The binder covers a mostly helical patch on a phosphopantetheine attachment site protein from Amycolatopsis, possibly one domain of a longer chain. Valine, isoleucine, leucine and tryptophan side chains share this surface with polar and charged ones.

Target sequence: MSEKTAVTPAELRAFVVDHVARTTGLPAGEVDPAQPISALGVDSVHAIDLVVACERFLGRPVPDDLLWRALSIDAMVEQLTGGQG

Starting binder, a 94-residue miniprotein: SNDDDEEDARLMPRIINAFRDDFFEIVGDSEDSEELTREFGDFMYDLEEDAKSADEVVERQSRFLRELSRSYPVLRELAERFERFKENYEERKQ

This is the structural model for those sequences.
């Protein structure tokens, strides 16, 4: 079974990159984790898909005050794994 | 506890706001911007007044885009993207 805290930043990053690649049709290698997801082509309803997917992957709700489309994948990972410690 | 009721309450306003954002991102530069803004405003007023669940919001927004895209081709891509969102949403419920 997975470890007690379950999800590392690296695991979450890989999950989010894969999700964004599927949403946008980009190859995973072209998903730049330092760019805002809006710049990668993620529209607002699909940002909700990502948020809900992240909540299920992490097993907990995420904060409502995140401006998801304005965040990069790196920033999302940092906020989701560093803010609940 | 019952996560479905809490998830629904969190999702409804998010979906409503995201839909508005995506709609105006497409429509704001459109030749039909004024007419589409009026149609959208009427729809969203009724939606926000009447809708009782995220399920209802998603269904009504999907129908709105499908119907309006028949007359306004600028909305066709948005309607297709929203259908993919709706499919994902329905899959999560299972």
């Amino acid at each position: 079974m997975s470890e007690k805290t379950a999800v590392t930043p690296a695991e979450l990053r890989a999950f989010v990159v894969d999700h964004v690649a599927r949403t946008t049709g980009l190859p995973a290698g072209e998903v730049d984790p330092a760019q805002p997801i809006s710049a990668l082509g993620v529209d607002s309803v699909h940002a909700i898909d990502l948020v809900v997917a992240c909540e299920r992957f992490l097993g907990r709700p995420v904060p409502d005050d995140l401006l998801w489309r304005a965040l990069s994948i790196d920033a999302m990972v940092e906020q989701l794994t560093g803010g609940q410690g | 506890s019952n996560d479905d009721d809490e998830e629904d309450a969190r999702l409804m306003p998010r979906i409503i706001n995201a839909f508005r954002d995506d709609f105006f991102e497409i429509v704001g530069d459109s030749e039909d911007s004024e007419e589409l803004t009026r149609e959208f405003g009427d729809f969203m007023y009724d939606l926000e007044e009447d809708a009782k669940s995220a399920d209802e919001v998603v269904e009504r927004q999907s129908r709105f885009l499908r119907e309006l895209s028949r007359s306004y081709p600028v909305l066709r891509e948005l309607a297709e993207r929203f259908e993919r969102f709706k499919e994902n949403y329905e899959e999560r419920k299972q």

All structures and binding outcomes here are computed, and none comes from an experiment. The binder meets the target through its first and fourth helices. Each trial makes replacements in the parent, the best design so far, and is compared with it.

Binder L11 in helix 1 grazes target I48 and V52, while R92 in helix 4 forms a salt bridge with target D49 and lies against V52 and R56. What happens to binding with L11Q and R92Y? It is predicted to weaken, so the parent stays. Q11 makes only glancing contacts, and Y92 keeps the packing but loses the salt bridge. That loss may matter, as may a polar amide beside hydrophobic side chains.

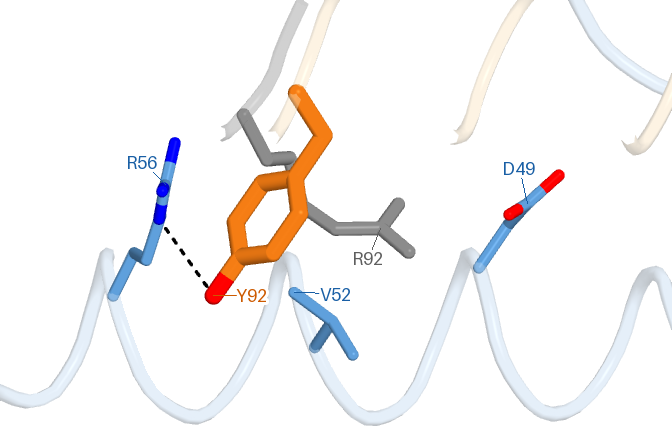
R92Y near target D49, V52 and R56, with the old side chain gray, the new one orange and target residues blue. In every panel, a dashed line is a polar contact in that particular model; some don't hold up in repeat predictions, and the text doesn't count them.

Binder D22 in helix 1 hydrogen-bonds to target S44 and to the backbone of S44 and V45, close to the like-charged D43. Binder F85 in helix 4 rests on target V45, H46 and D49. Imagine a version with D22S and F85L: how does its affinity compare? Predicted affinity is far lower, and no reliable bound arrangement emerges. Both side chains shrink, plausibly weakening polar and hydrophobic anchors together.

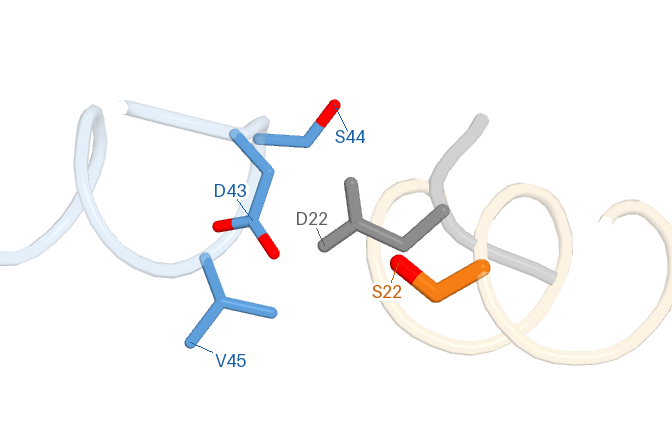
D22S beside target D43, S44 and V45.

Binder I15 in helix 1 sits against target I48. How does I15E alter the interaction? The predicted interaction is greatly diminished, and the binder cannot be placed with confidence. A carboxylate pressed against isoleucine would shed water without gaining a polar partner, which likely explains the result.

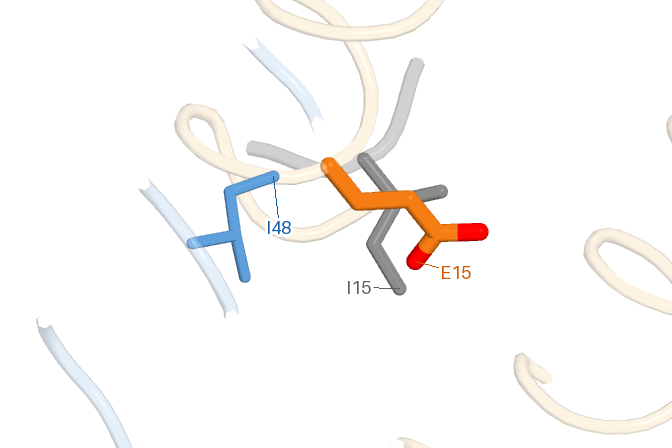
I15E near target I48, with the variant overlaid on the parent's pose.

The ring of binder F85 spans target V45, H46 and D49. What is the outcome of F85Q? Predicted binding is severely impaired, with no dependable model of the complex. Glutamine is polar and flexible, and probably cannot substitute for a broad hydrophobic face.

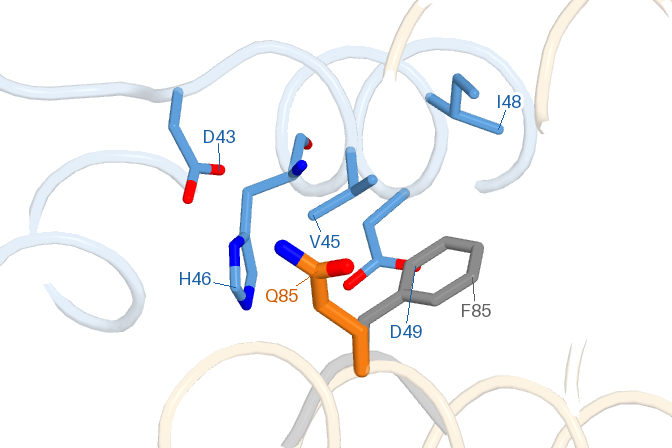
F85Q amid target D43, V45, H46, I48 and D49, overlaid on the parent's pose.

Binder D22 hydrogen-bonds around target S44, and R81 in helix 4 forms a salt bridge with target D43. Does a variant with D22Y and R81H bind more tightly? No, predicted binding is far weaker, and its position is uncertain. Tyrosine is bulky for the aspartate's niche, and a mostly neutral histidine is a poor partner for D43. Either could be responsible.

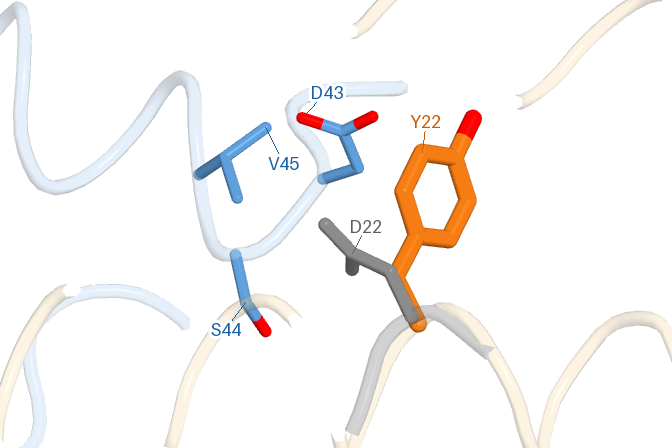
D22Y beside target D43, S44 and V45, overlaid on the parent's pose.

Binder D22 reaches the backbone of target S44 and V45, while R92 pairs with target D49. What happens with D22E and R92Y? Binding is predicted to weaken sharply, and no trustworthy complex forms. The earlier variant carrying R92Y suffered less, which casts suspicion on D22E. Glutamate keeps the charge but may be too long for the same hydrogen bonds.

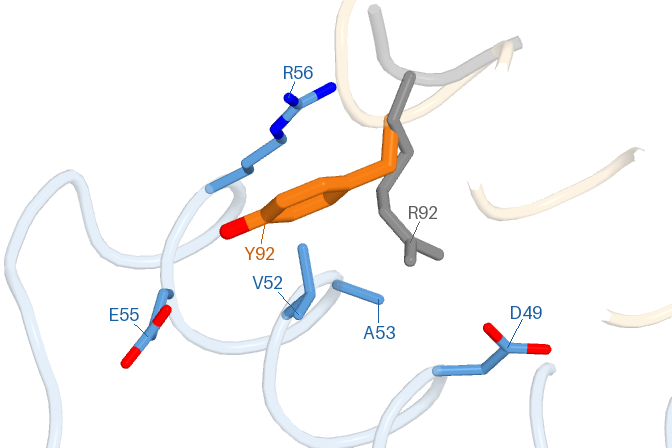
R92Y near target D49, V52, E55 and R56, overlaid on the parent's pose.

Binder L11 lightly brushes target I48 and V52, and N17, also in helix 1, has no lasting contact with the target. How does a version with L11M and N17M compare? Its predicted affinity is higher, and it becomes the parent. M11 only skims I48, and M17 finds no consistent partner, so the contacts do not explain the gain. Binder E7 loses its salt bridge to target R56, and binder D21 loses its bonds to target S44 and R69. The same links vanish with L11Q and R92Y, so their loss seems not to decide the outcome.

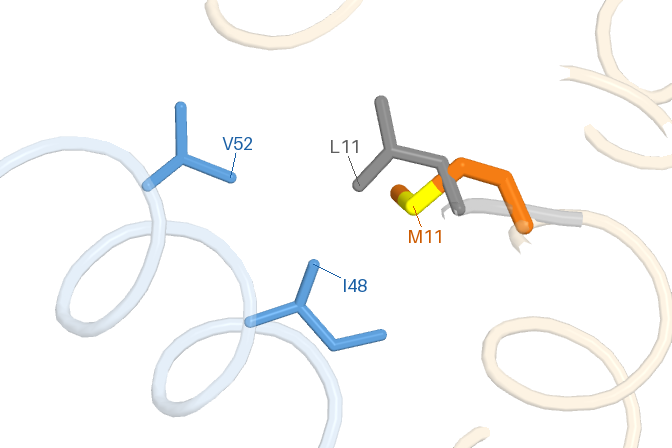
L11M beside target I48 and V52.

Binder S53 lies in a loop with no regular target contact, and R84 in helix 4 just reaches target H46. How do S53T and R84D alter the interaction? It is predicted to be enhanced, and both replacements carry forward. D84 hydrogen-bonds to target H46, and binder R14 settles against target I48, while T53 stays out of the interface. A carboxylate suits histidine, making R84D the likelier contributor, though it is not tested alone.

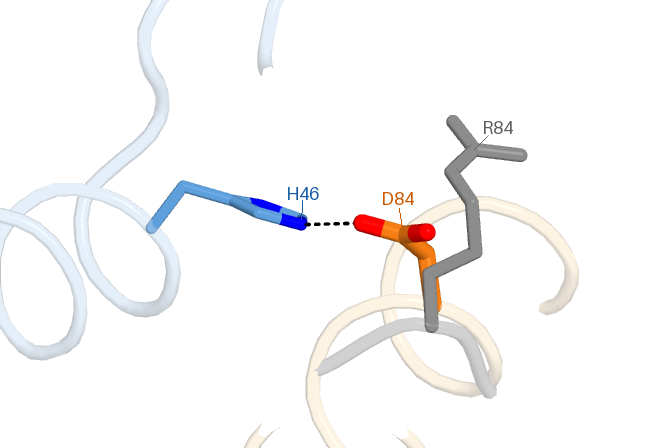
R84D beside target H46.

Binder D21 in helix 1 starts out against target S44, although its hydrogen bond there and its salt bridge to target R69 have already lapsed. What is the outcome of D21K? Predicted binding improves, giving a new parent. K21 lies against target W68, where lysine's long carbon chain and positive tip suit an aromatic ring. Binder M11 now packs with target I48, and binder R14 gains contact with target L67 and a hydrogen bond to the V62 backbone. These gains apparently outweigh the lost salt bridge between binder E25 and target R69.

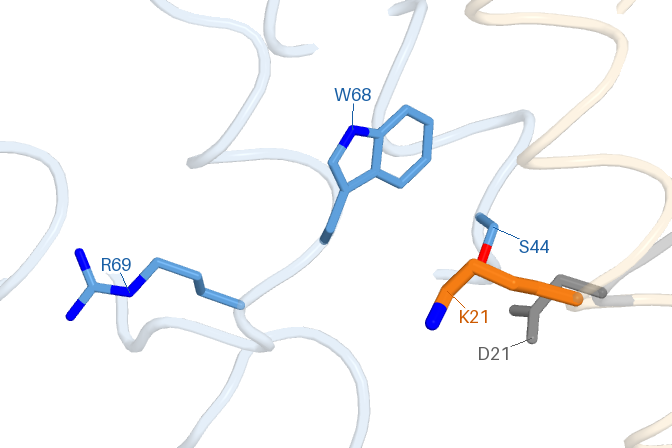
D21K near target S44, W68 and R69.

Binder S71 in helix 3 makes no sustained target contact, and F85 now covers target V45, I48 and D49. Does a variant with S71K and F85L bind more tightly? No, binding is predicted to be much weaker, with no credible placement on the target. The parent stays. Losing the ring is the likelier cause, since position 71 is outside the interface.

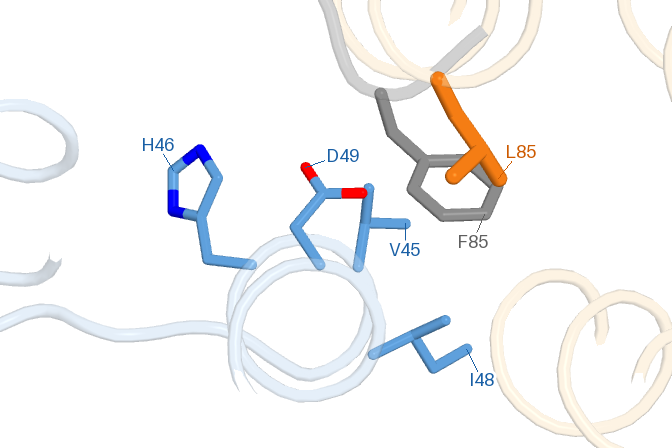
F85L amid target V45, H46, I48 and D49.

Binder F85 and R92 both touch target D49, the first also covering V45 and I48, the second V52 and R56. What happens with F85S and R92K? Predicted binding falls steeply, and the bound arrangement is unresolved. Serine would leave the hydrophobic patch uncovered. That could suffice, so this trial says little about lysine at 92.

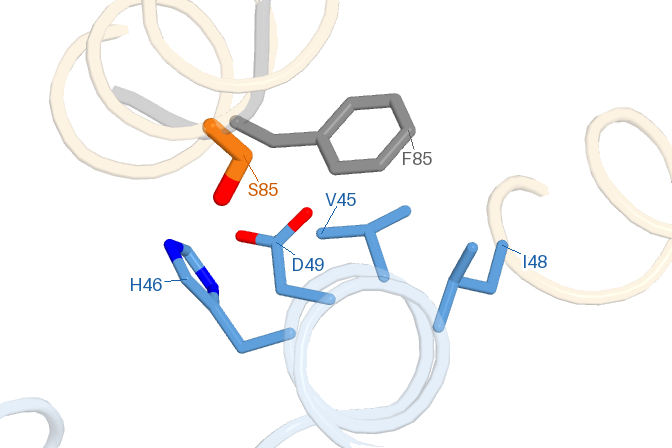
F85S amid target V45, H46, I48 and D49, overlaid on the parent's pose.

Binder R10 in helix 1 forms a salt bridge with target E55. Imagine a version differing only by R10K: how does it compare? Predicted affinity is roughly unchanged, and the parent keeps R10. K10 makes the same salt bridge, suggesting that either positive side chain serves here.

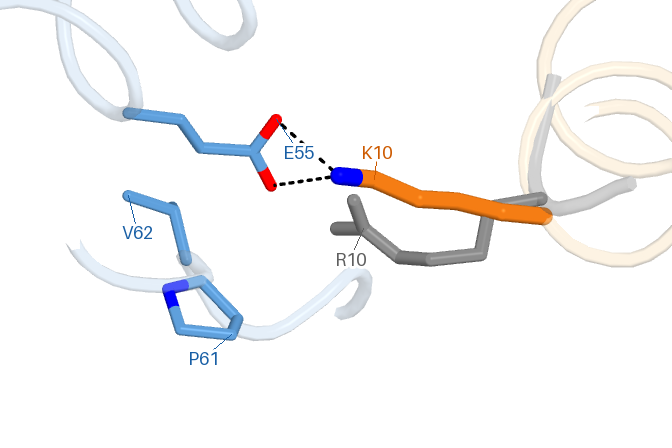
R10K near target E55, P61 and V62.

Binder A18 in helix 1 nestles among target S44, V45 and I48, one turn from D22 and its hydrogen bonds. How do A18N and D22N alter the interaction? It is predicted to be greatly diminished, and the model finds no convincing fit. Asparagine may crowd the alanine's small space, and at 22 it trades a charged hydrogen-bond acceptor for a neutral amide. The two effects cannot be separated.

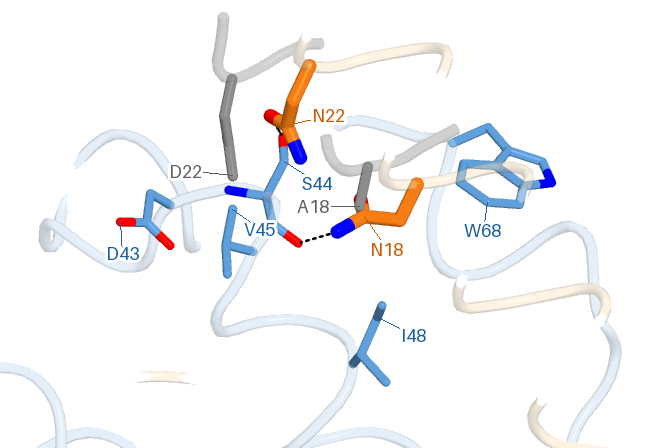
A18N and D22N near target D43, S44, V45, I48 and W68.

Binder F19 in helix 1 has only a faint contact with target V45, while D22 engages the backbone of target S44 and V45. What is the outcome of F19I and D22S? Predicted binding is heavily impaired. I19 still grazes V45, and S22 hydrogen-bonds to S44 but loses the backbone bonds. Binder A18 gains a backbone hydrogen bond to target S44 yet leaves V45, and binder R14 and D84 lose their hold on target I48 and H46 respectively. Serine probably anchors this end poorly, though F19I may contribute.

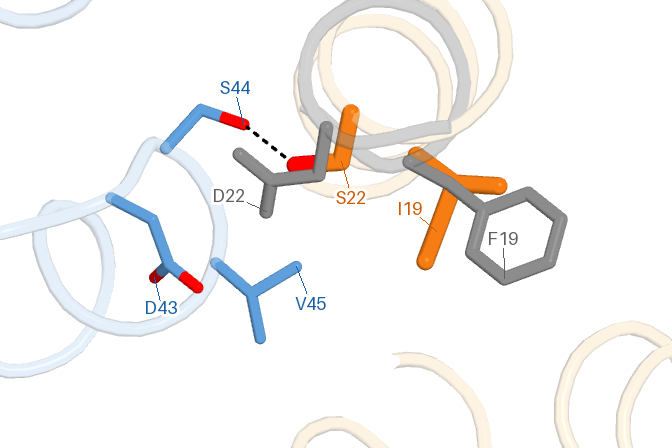
D22S and F19I near target D43, S44 and V45.

Binder F85 lies across target V45, I48 and D49. Does F85L alone give tighter binding? No, predicted binding is far weaker. L85 reaches only V45. Binder R81 moves against target V45, but binder A18 loses that contact, and D22 loses its bond to the target S44 backbone. Hydrophobicity alone seems insufficient, and the ring's breadth may also keep neighbouring contacts seated.

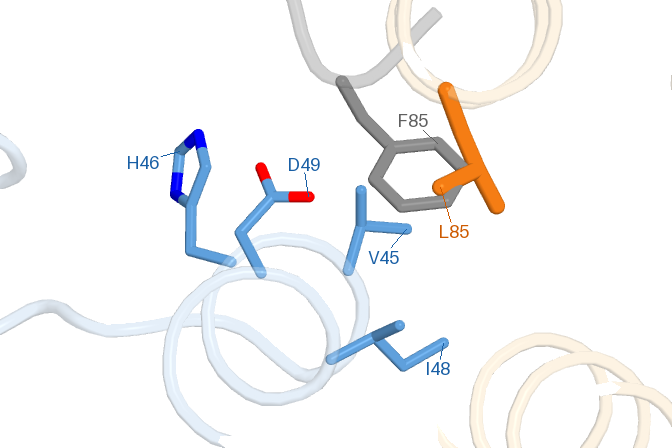
F85L amid target V45, H46, I48 and D49.

Binder E7 in helix 1 now only brushes target R56, and R92 has its salt bridge to target D49 while touching V52 and R56. What happens with E7N and R92W? Binding is predicted to weaken, so neither is kept. N7 has no stable partner. W92 meets target I48 and V52 and hydrogen-bonds to D49 and, through the backbone, to R56. Binder M11 slips off target I48, however, and F85 off D49. As with tyrosine, an aromatic at 92 may not repay the lost salt bridge, though E7N could share the blame.

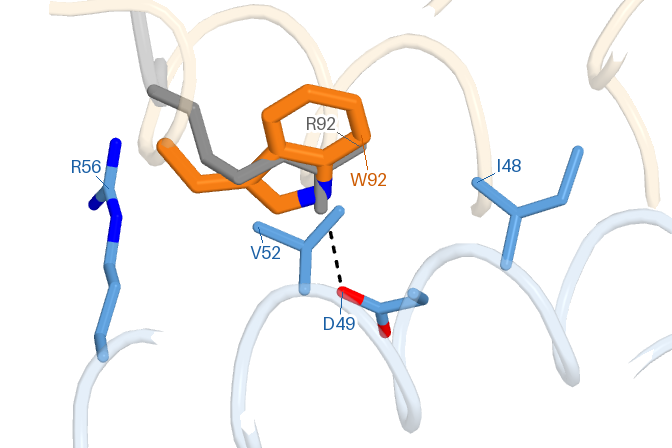
R92W near target I48, D49, V52 and R56.

The best design overall carries L11M, N17M, D21K, S53T and R84D. It is predicted to bind far better than the start, with a confidently modelled interface in which binder M17 joins K21 against target W68.

Final sequence: SNDDDEEDARMMPRIIMAFRKDFFEIVGDSEDSEELTREFGDFMYDLEEDAKTADEVVERQSRFLRELSRSYPVLRELAERFEDFKENYEERKQ

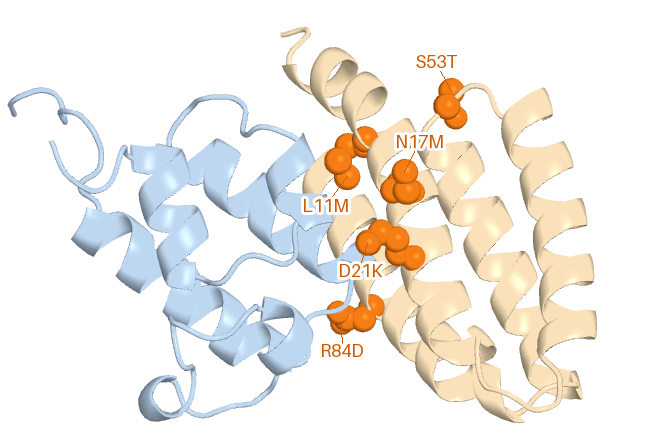
The final complex, with the target pale blue, the binder pale orange and side chains that differ from the start as orange spheres.

The predictions favor a binder that covers target V45 and I48 with closely fitted hydrophobic side chains. The clearest evidence is for phenylalanine at binder position 85, where even leucine falls short, and isoleucine at 15, where glutamate does badly. The small A18 and the methionine at 11 complete that surface. They also favor aspartate at 22 for the backbone of target S44 and V45: every variant that replaces it fares much worse, although each carries a second change.

Around this centre, the favored binder residues are lysine at 21 for target W68 and arginine or lysine at 10 for target E55. With less direct support, they include methionine at 17 for W68, aspartate at 84 for H46, and arginines at 14, 81 and 92 for the target's E55 and D64, D43, and D49 respectively. The predictions argue against putting charge or polarity on the hydrophobic centre, shrinking the ring at 85, changing the length or charge of residue 22, or trading the salt bridge at 92 for aromatic bulk.